Side-chain replacements in a minibinder against a DUF192 domain-containing protein

The target is a DUF192 domain-containing protein from Bacillota.

Target sequence: MCMLLNITKECEVLDSVEVASTFVKRLKGLLGRDSLAIGNGLLIKPCNSVHCFFMKFPIDVAFVDKNNRVVRIIGNMKPGSISPIISSAHFVIEANAGELTSCLEAGDEIKIYN

Starting binder sequence: SKTKTLSVDFELDGEPFSLVVEVPEDEDDAEVAEAVREVARAMALYAKSPEDAVEALREIIRSLLN

Predicted structure:
């Protein structure tokens, strides 16, 4: 489990980030979960598009490039919705609605600590 | 990276489907098959038809190899 920090704004964004890097974990995402605990998130890598077919609750999604810079934030994505493809993104971070949009902006540099 | 082909059979609302997918060679066949079935069933709840769910799933799986 990893922490998500906003380097640009010098703040802690998420306390516990699960990393999904295997094919099965990336395919499943948040499937079947009724909720995420506050401060928890899912990092999906590689990934440049998000679909919420599997979700039971709304989420914030941050798209991040290879240099750990946020290139796009989509807030409050509802179950059953889909994002555009963000071609510059290398990975995405998903969290409860409000937890990324309150702390991240496009252009911010982030860091993932183990 | 090396991939393999896997055929996954399942039912949605009593109708049989078969999905042939290309997946990373180092993935466990049974784990992949169960994940595909779980995702297919979840997508069918939101799709306009089971056929649309399977086609969308095929595209999602293809995108995960890139």
């Amino acid at each position: 489990m990893c922490m998500l920090l906003n380097i640009t704004k010098e703040c802690e964004v998420l306390d516990s980030v699960e990393v999904a890097s295997t094919f099965v974990k990336r395919l499943k995402g948040l499937l079947g979960r009724d909720s995420l605990a506050i401060g928890n998130g899912l990092l999906i890598k590689p990934c440049n598009s998000v679909h919420c077919f599997f979700m039971k609750f709304p989420i914030d999604v941050a798209f991040v490039d290879k240099n750990n810079r946020v290139v796009r934030i989509i807030g409050n994505m509802k179950p059953g919705s889909i994002s555009p493809i963000i071609s510059s993104a290398h990975f995405v971070i998903e969290a409860n609605a409000g937890e990324l949009t309150s702390c991240l902006e496009a252009g911010d540099e982030i860091k993932i600590y183990n | 990276s090396k991939t393999k082909t896997l055929s996954v059979d399942f039912e949605l609302d009593g109708e049989p489907f078969s999905l042939v997918v290309e997946v990373p060679e180092d993935e466990d066949d049974a784990e992949v098959a169960e994940a595909v079935r779980e995702v297919a069933r979840a997508m069918a709840l939101y799709a306009k038809s089971p056929e649309d769910a399977v086609e969308a799933l095929r595209e999602i799986i293809r995108s995960l190899l890139n």

All structures and outcomes described here are computed predictions, not experimental measurements.

(1) Ala42Ile/Tyr46Gln, in the binder's first helix, leaves computed binding about level with the starting design. Binder residue 42 moves from target Phe54 to Leu31, while residue 46 trades target Phe53 and Gly80 for Phe54. The new contacts may offset those lost. The starting design remains the running best.

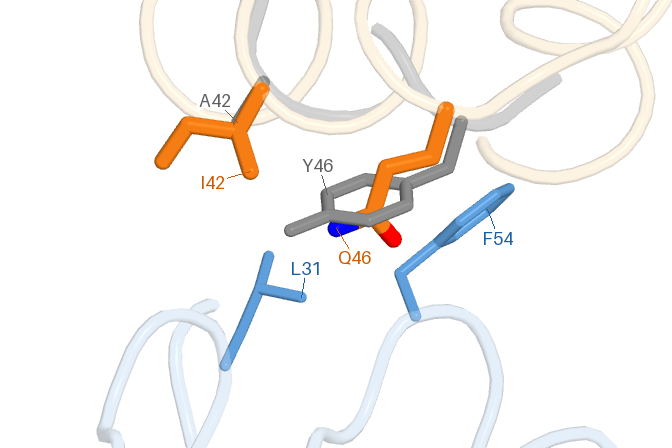
Ala42Ile/Tyr46Gln near target Leu31 and Phe54, with the old binder laid onto the new pose (old side chains gray, new ones orange, target residues blue). Only one of the repeated predictions is pictured each time, with dashes for its possible hydrogen bonds; a bond that most other predictions lack is treated as absent in the text.

(2) Pro24Leu/Glu27Trp is predicted to destabilize the complex greatly. Binder Pro24, in the second strand, and Glu27, in the following loop, both lie against target Phe23, and Glu27 hydrogen-bonds to its backbone. The variant cannot be placed reliably on the target, so its contacts are unknown.

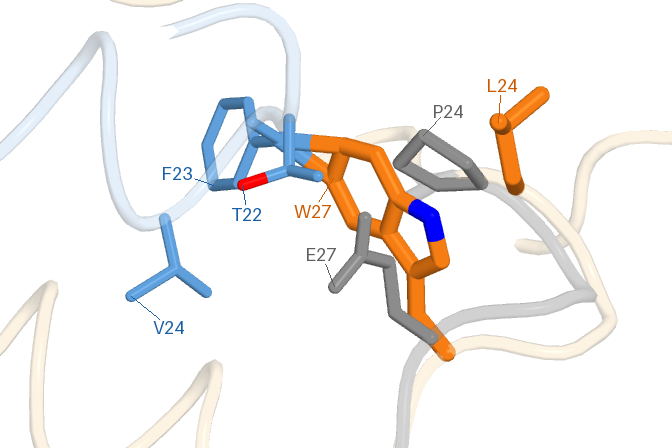
Pro24Leu/Glu27Trp with target Thr22, Phe23 and Val24.

(3) With Glu27Gln/Leu64Phe, computed binding is essentially unchanged, and neither replacement is kept. Binder Gln27 preserves the hydrogen bond to target Phe23, suggesting that no negative charge is needed there. In the binder's second helix, Phe64 meets target Phe23, Arg26 and Leu27, as leucine does.

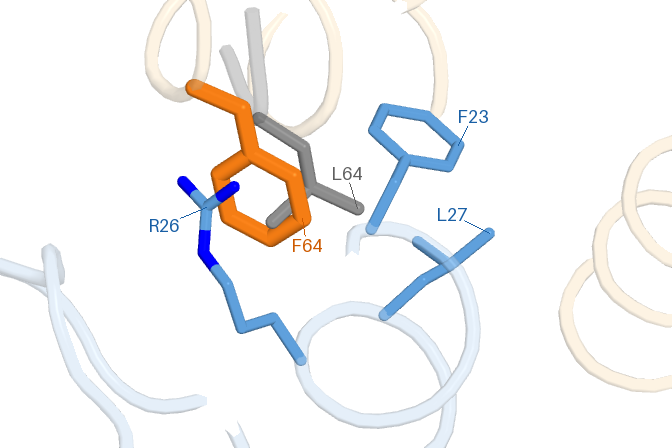
Leu64Phe with target Phe23, Arg26 and Leu27.

(4) Ala56His/Ile60His is predicted to stabilize the complex and becomes the running best. In the binder's second helix, His56 reaches target Phe53, where alanine has no lasting contact. Binder His60 still touches target His51 and adds a hydrogen bond to the backbone of target Leu27. Histidine's flat, polar ring plausibly suits both sites, although the two contributions cannot be separated here.

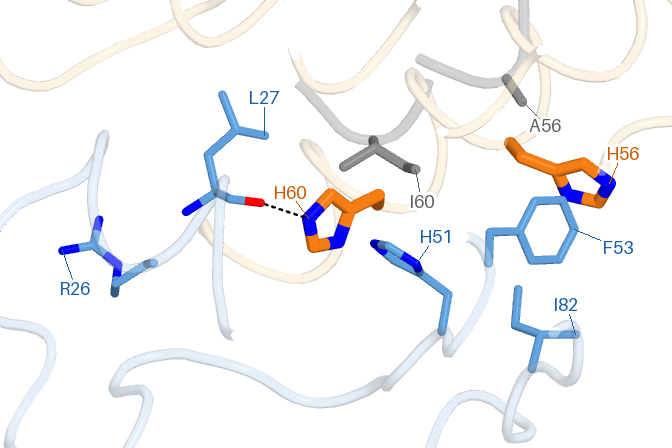
Ala56His/Ile60His with target Leu27, His51, Phe53 and Ile82.

(5) Ser1Gly/Val23Thr makes little difference to computed binding and is not retained. The binder's first residue has no persistent contact in either form. In its second strand, Thr23 only grazes target Phe23, against which valine rests. A new hydrogen bond from binder Glu27 to the backbone of target Val24 may compensate.

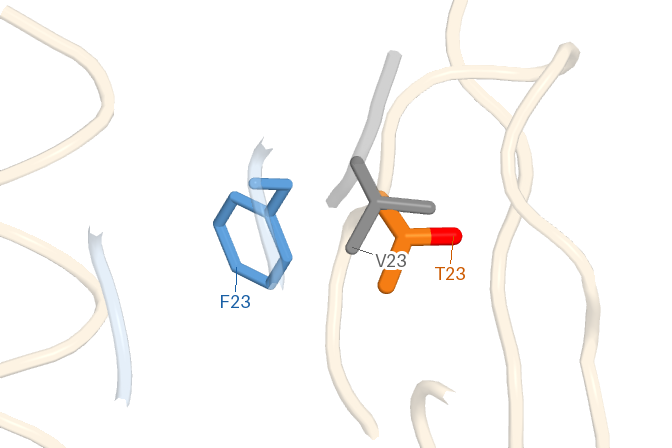
Val23Thr beside target Phe23.

(6) With Ser1Gly/Tyr46Gln, computed binding goes down. Binder Tyr46 lies against target Phe53 and Phe54; glutamine keeps the former contact but exchanges the latter for a backbone hydrogen bond. Since Ser1Gly is tolerated in variant 5, losing the ring is the likelier cause. That cost seems to depend on context, as variant 1 carries Tyr46Gln with no net loss.

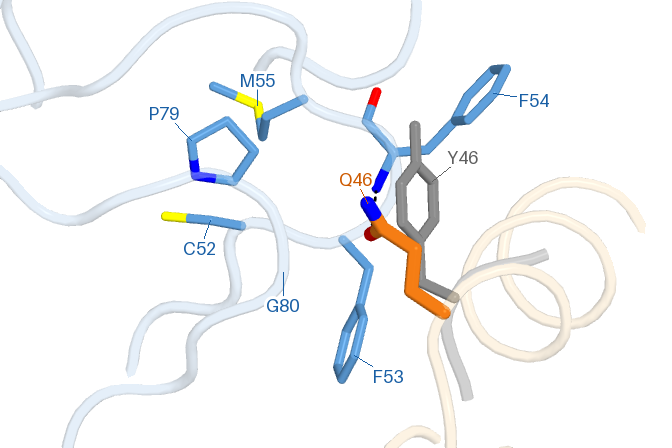
Tyr46Gln with target Phe53, Phe54, Met55, Pro79 and Gly80.

(7) For Val21Ser/Met43Thr, computed binding goes up, and both replacements join the histidines in the running best. Binder position 21, in the second strand, has no regular target partner before or after. In the first helix, Met43 touches target His51, Phe53 and Phe54, whereas Thr43 touches only Phe53. Binder Leu65 regains contact with target Phe23. A shorter side chain may let the helices settle better, but the contacts do not clearly explain the gain.

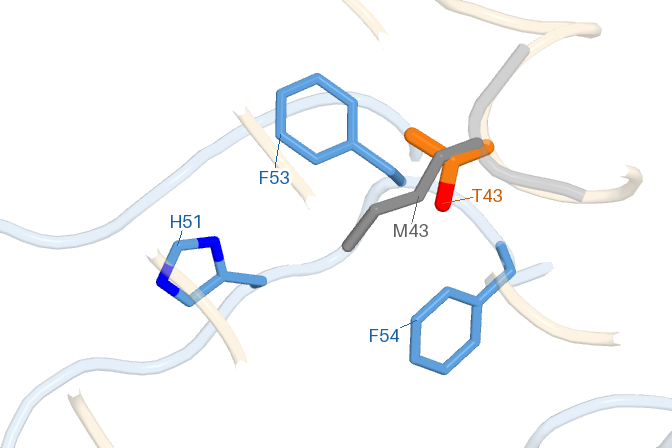
Met43Thr with target His51, Phe53 and Phe54.

(8) His56Lys/Glu59Lys, in the binder's second helix, is predicted to destabilize the complex. Lys56 keeps target Phe53 but loses Ile82, and Lys59 lacks glutamate's marginal contacts with target His51 and Ile82. The backbone hydrogen bond between binder Ser63 and target Asn48 also disappears. Either the missing ring or the added positive charge could be responsible.

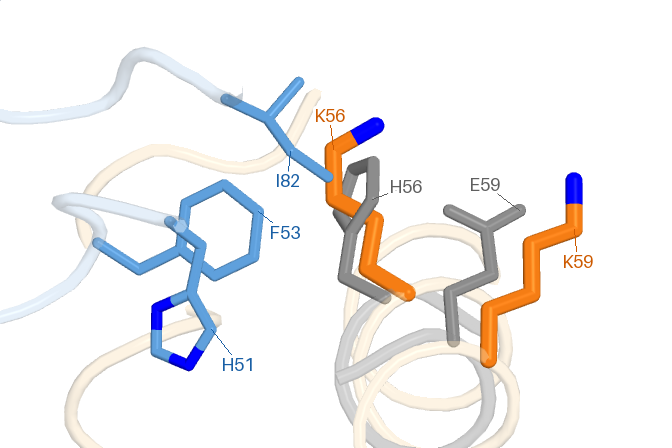
His56Lys/Glu59Lys with target His51, Phe53 and Ile82.

(9) Glu27Tyr/Ala42Met sends computed binding sharply down. Binder Tyr27 retains the hydrogen bond to target Phe23 and spreads onto target Thr22 and Val24. Binder residue 42 leaves target Phe54 for Leu31, while binder Tyr46 loses both target Phe54 and a hydrogen bond to the backbone of target Met55. Disruption around Phe54 may outweigh the added loop contacts.

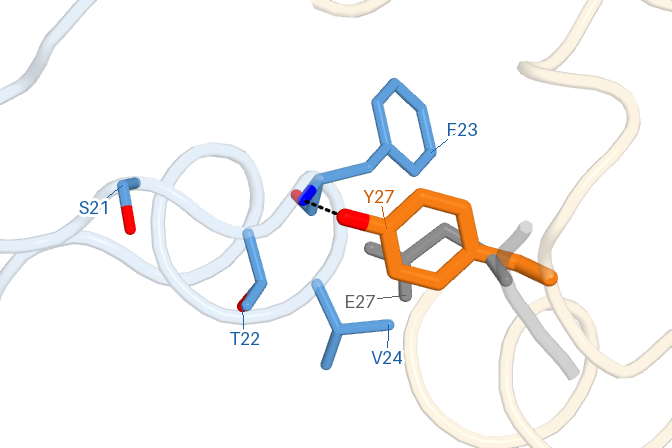
Glu27Tyr with target Ser21, Thr22, Phe23 and Val24.

(10) Ser1Gln/His56Ala is predicted to destabilize the complex severely. Binder Ala56 still touches target Phe53 but no longer reaches Ile82, and binder Tyr46 parts from target Phe54. Because binder residue 1 again forms no lasting contact, removal of the histidine ring is the probable cause.

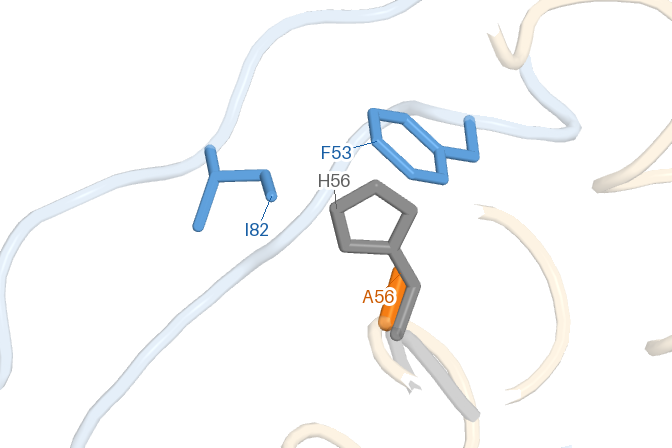
His56Ala with target Phe53 and Ile82.

(11) With Val32Ile/Val39Lys, in the binder's first helix, computed binding goes down. Ile32 meets target Phe23 just as valine does. Val39 nestles among target Leu27, Lys28 and Phe54, whereas Lys39 only hydrogen-bonds to the Leu27 backbone, and binder His60 loses its own bond there. Lysine appears to sacrifice nonpolar packing merely to displace an existing partner.

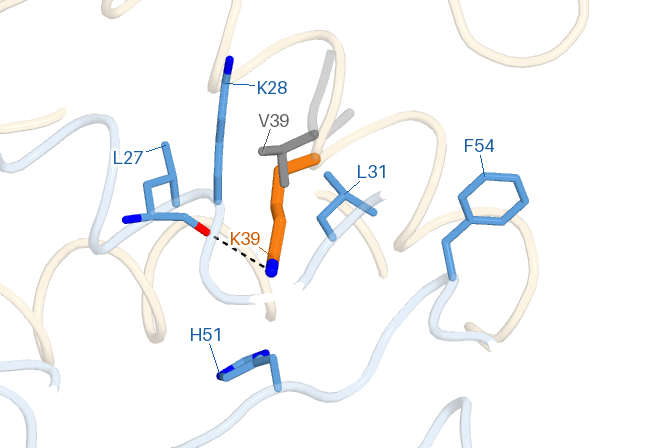
Val39Lys with target Leu27, Lys28, Leu31, His51 and Phe54.

(12) Glu27Lys/Leu65Ala brings computed binding far down. Binder Glu27 and Leu65, the latter ending the second helix, both contact target Phe23, but neither new residue engages the target consistently. Binder Ser63 also loses its hold on target Ser49. Reduced coverage of Phe23 and the lost hydrogen bonds probably both contribute.

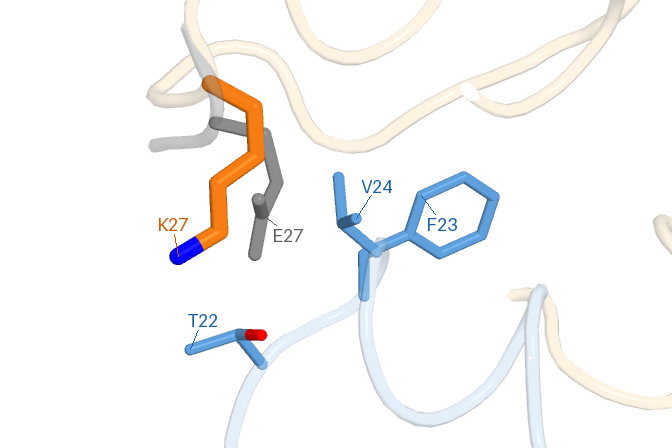
Glu27Lys with target Thr22, Phe23 and Val24.

(13) Glu27Pro/Val39Ile is predicted to destabilize the complex strongly. No dependable arrangement of the two chains emerges, so the cause is uncertain. Proline restricts the binder loop and cannot reproduce glutamate's side-chain hydrogen bonding, while isoleucine might crowd valine's site among target Leu27, Lys28 and Phe54.

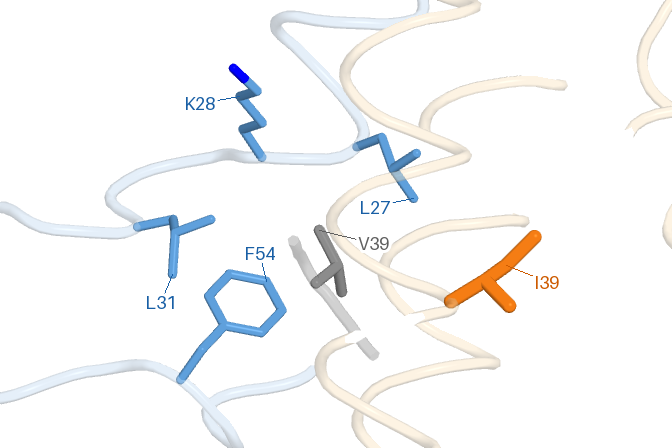
Val39Ile near target Leu27, Lys28, Leu31 and Phe54, with the variant laid onto the earlier design's pose.

(14) For Thr43Arg/His56Ala, computed binding goes down steeply. Binder Arg43 keeps threonine's contact with target Phe53, but Ala56 loses both target Phe53 and Ile82. Binder Tyr46 also forfeits its bond to target Met55. The result resembles variant 10, which shares His56Ala, so any additional cost of arginine is unresolved.

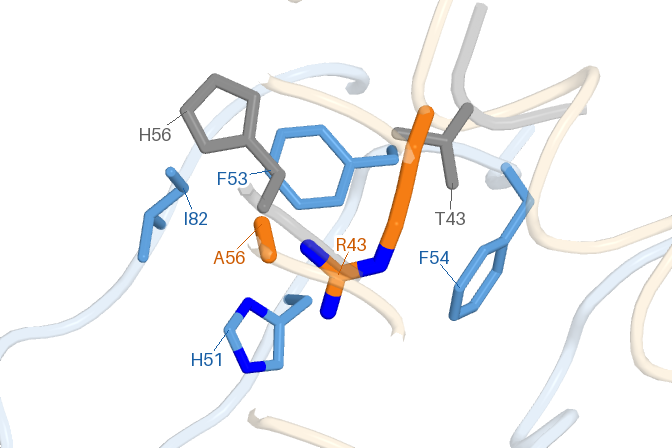
Thr43Arg/His56Ala with target His51, Phe53, Phe54 and Ile82.

(15) Glu31Tyr/Ile61Thr produces a large predicted destabilization. In the binder's first helix, Tyr31 touches target Val24 as glutamate does. In the second, Ile61 rests against target Phe23, but the smaller, polar Thr61 only brushes Phe23 and Leu27. Binder Val32 also loses target Phe23, pointing to looser packing around that ring.

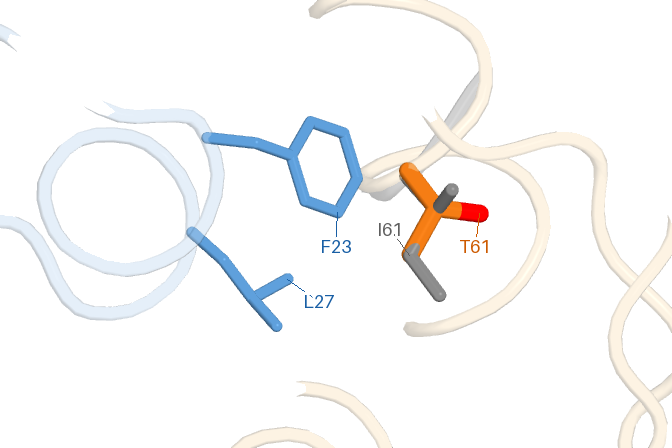
Ile61Thr with target Phe23 and Leu27.

(16) Tyr46Phe/His60Arg takes computed binding down. Binder Phe46 keeps tyrosine's packing but lacks the hydroxyl, and the bond to the backbone of target Met55 is gone. Binder Arg60 bonds to the backbone of target Arg26 as well as Leu27, yet loses histidine's contact with target Phe54. The extra bond seems insufficient to repay these losses.

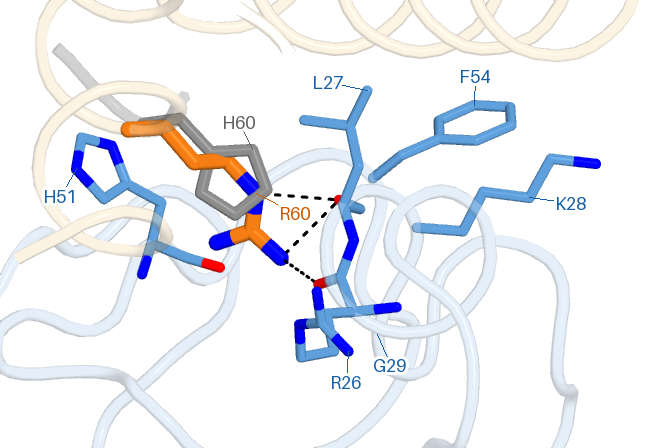
His60Arg with target Arg26, Leu27, His51 and Phe54.

(17) Ala42Val/Ile61Val is predicted to destabilize the complex greatly. Binder Val42 adds target Leu31 and Phe53 to alanine's contact with Phe54, but binder Val39, Tyr46 and His56 each lose an interaction nearby. Binder Val61, unlike isoleucine, scarcely reaches target Phe23. Shortening residue 61 is a plausible cause, as in variant 15, though crowding at 42 may contribute.

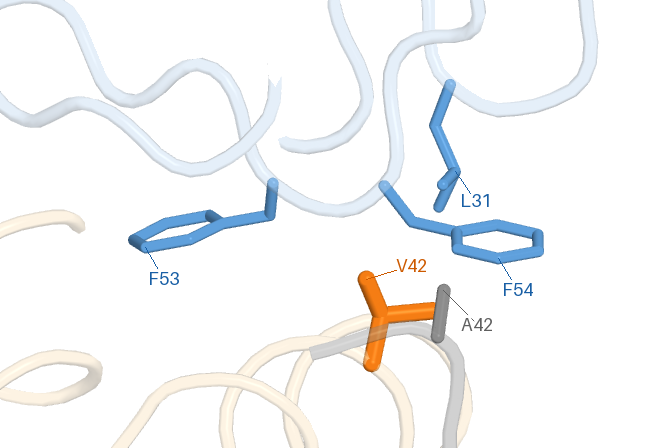
Ala42Val with target Leu31, Phe53 and Phe54.

The overall best is variant 7, which carries Val21Ser/Met43Thr/Ala56His/Ile60His. Its computed binding is far above that of the starting design, and its interface is predicted with confidence.

Final binder sequence: SKTKTLSVDFELDGEPFSLVSEVPEDEDDAEVAEAVREVARATALYAKSPEDAVEHLREHIRSLLN

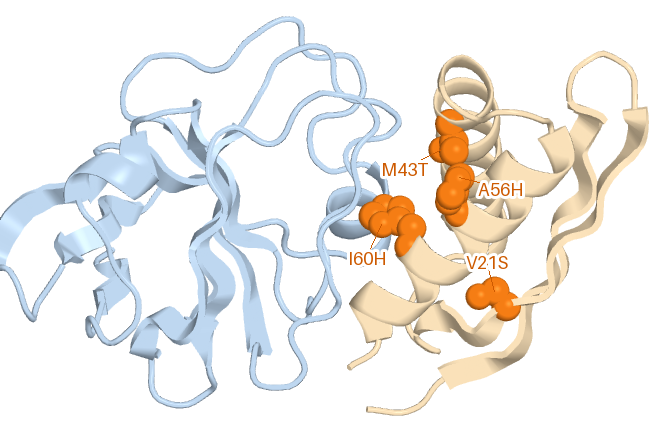
The final complex, with the target pale blue, the binder pale orange and side chains that differ from the start as orange spheres.

The predictions favor a binder that covers two aromatic patches and hydrogen-bonds to the adjacent target backbone. Target Phe23 is surrounded by nonpolar binder residues: Val23, Pro24, Val32, Ile61, Leu64 and Leu65. Threonine at binder position 23 and phenylalanine at 64 appear tolerated, and position 27 is best served by glutamate or glutamine. Nearby, binder Glu38 forms a salt bridge with target Lys28, and binder Ser63 bonds to the backbone of target Asn48 and Ser49.

Around target Phe53 and Phe54, the predictions favor compact binder side chains at 39, 42 and 43, together with rings: tyrosine at 46, bonding to target Met55; histidine at 56, spanning target Phe53 and Ile82; and histidine at 60, bonding to target Leu27.

The predictions argue against shortening binder residue 61, removing the ring at 56, placing lysine at 39, or putting an aromatic residue, lysine or proline at 27. Because the replacements come in pairs, each of these preferences is an inference, with histidine at 56 the best supported.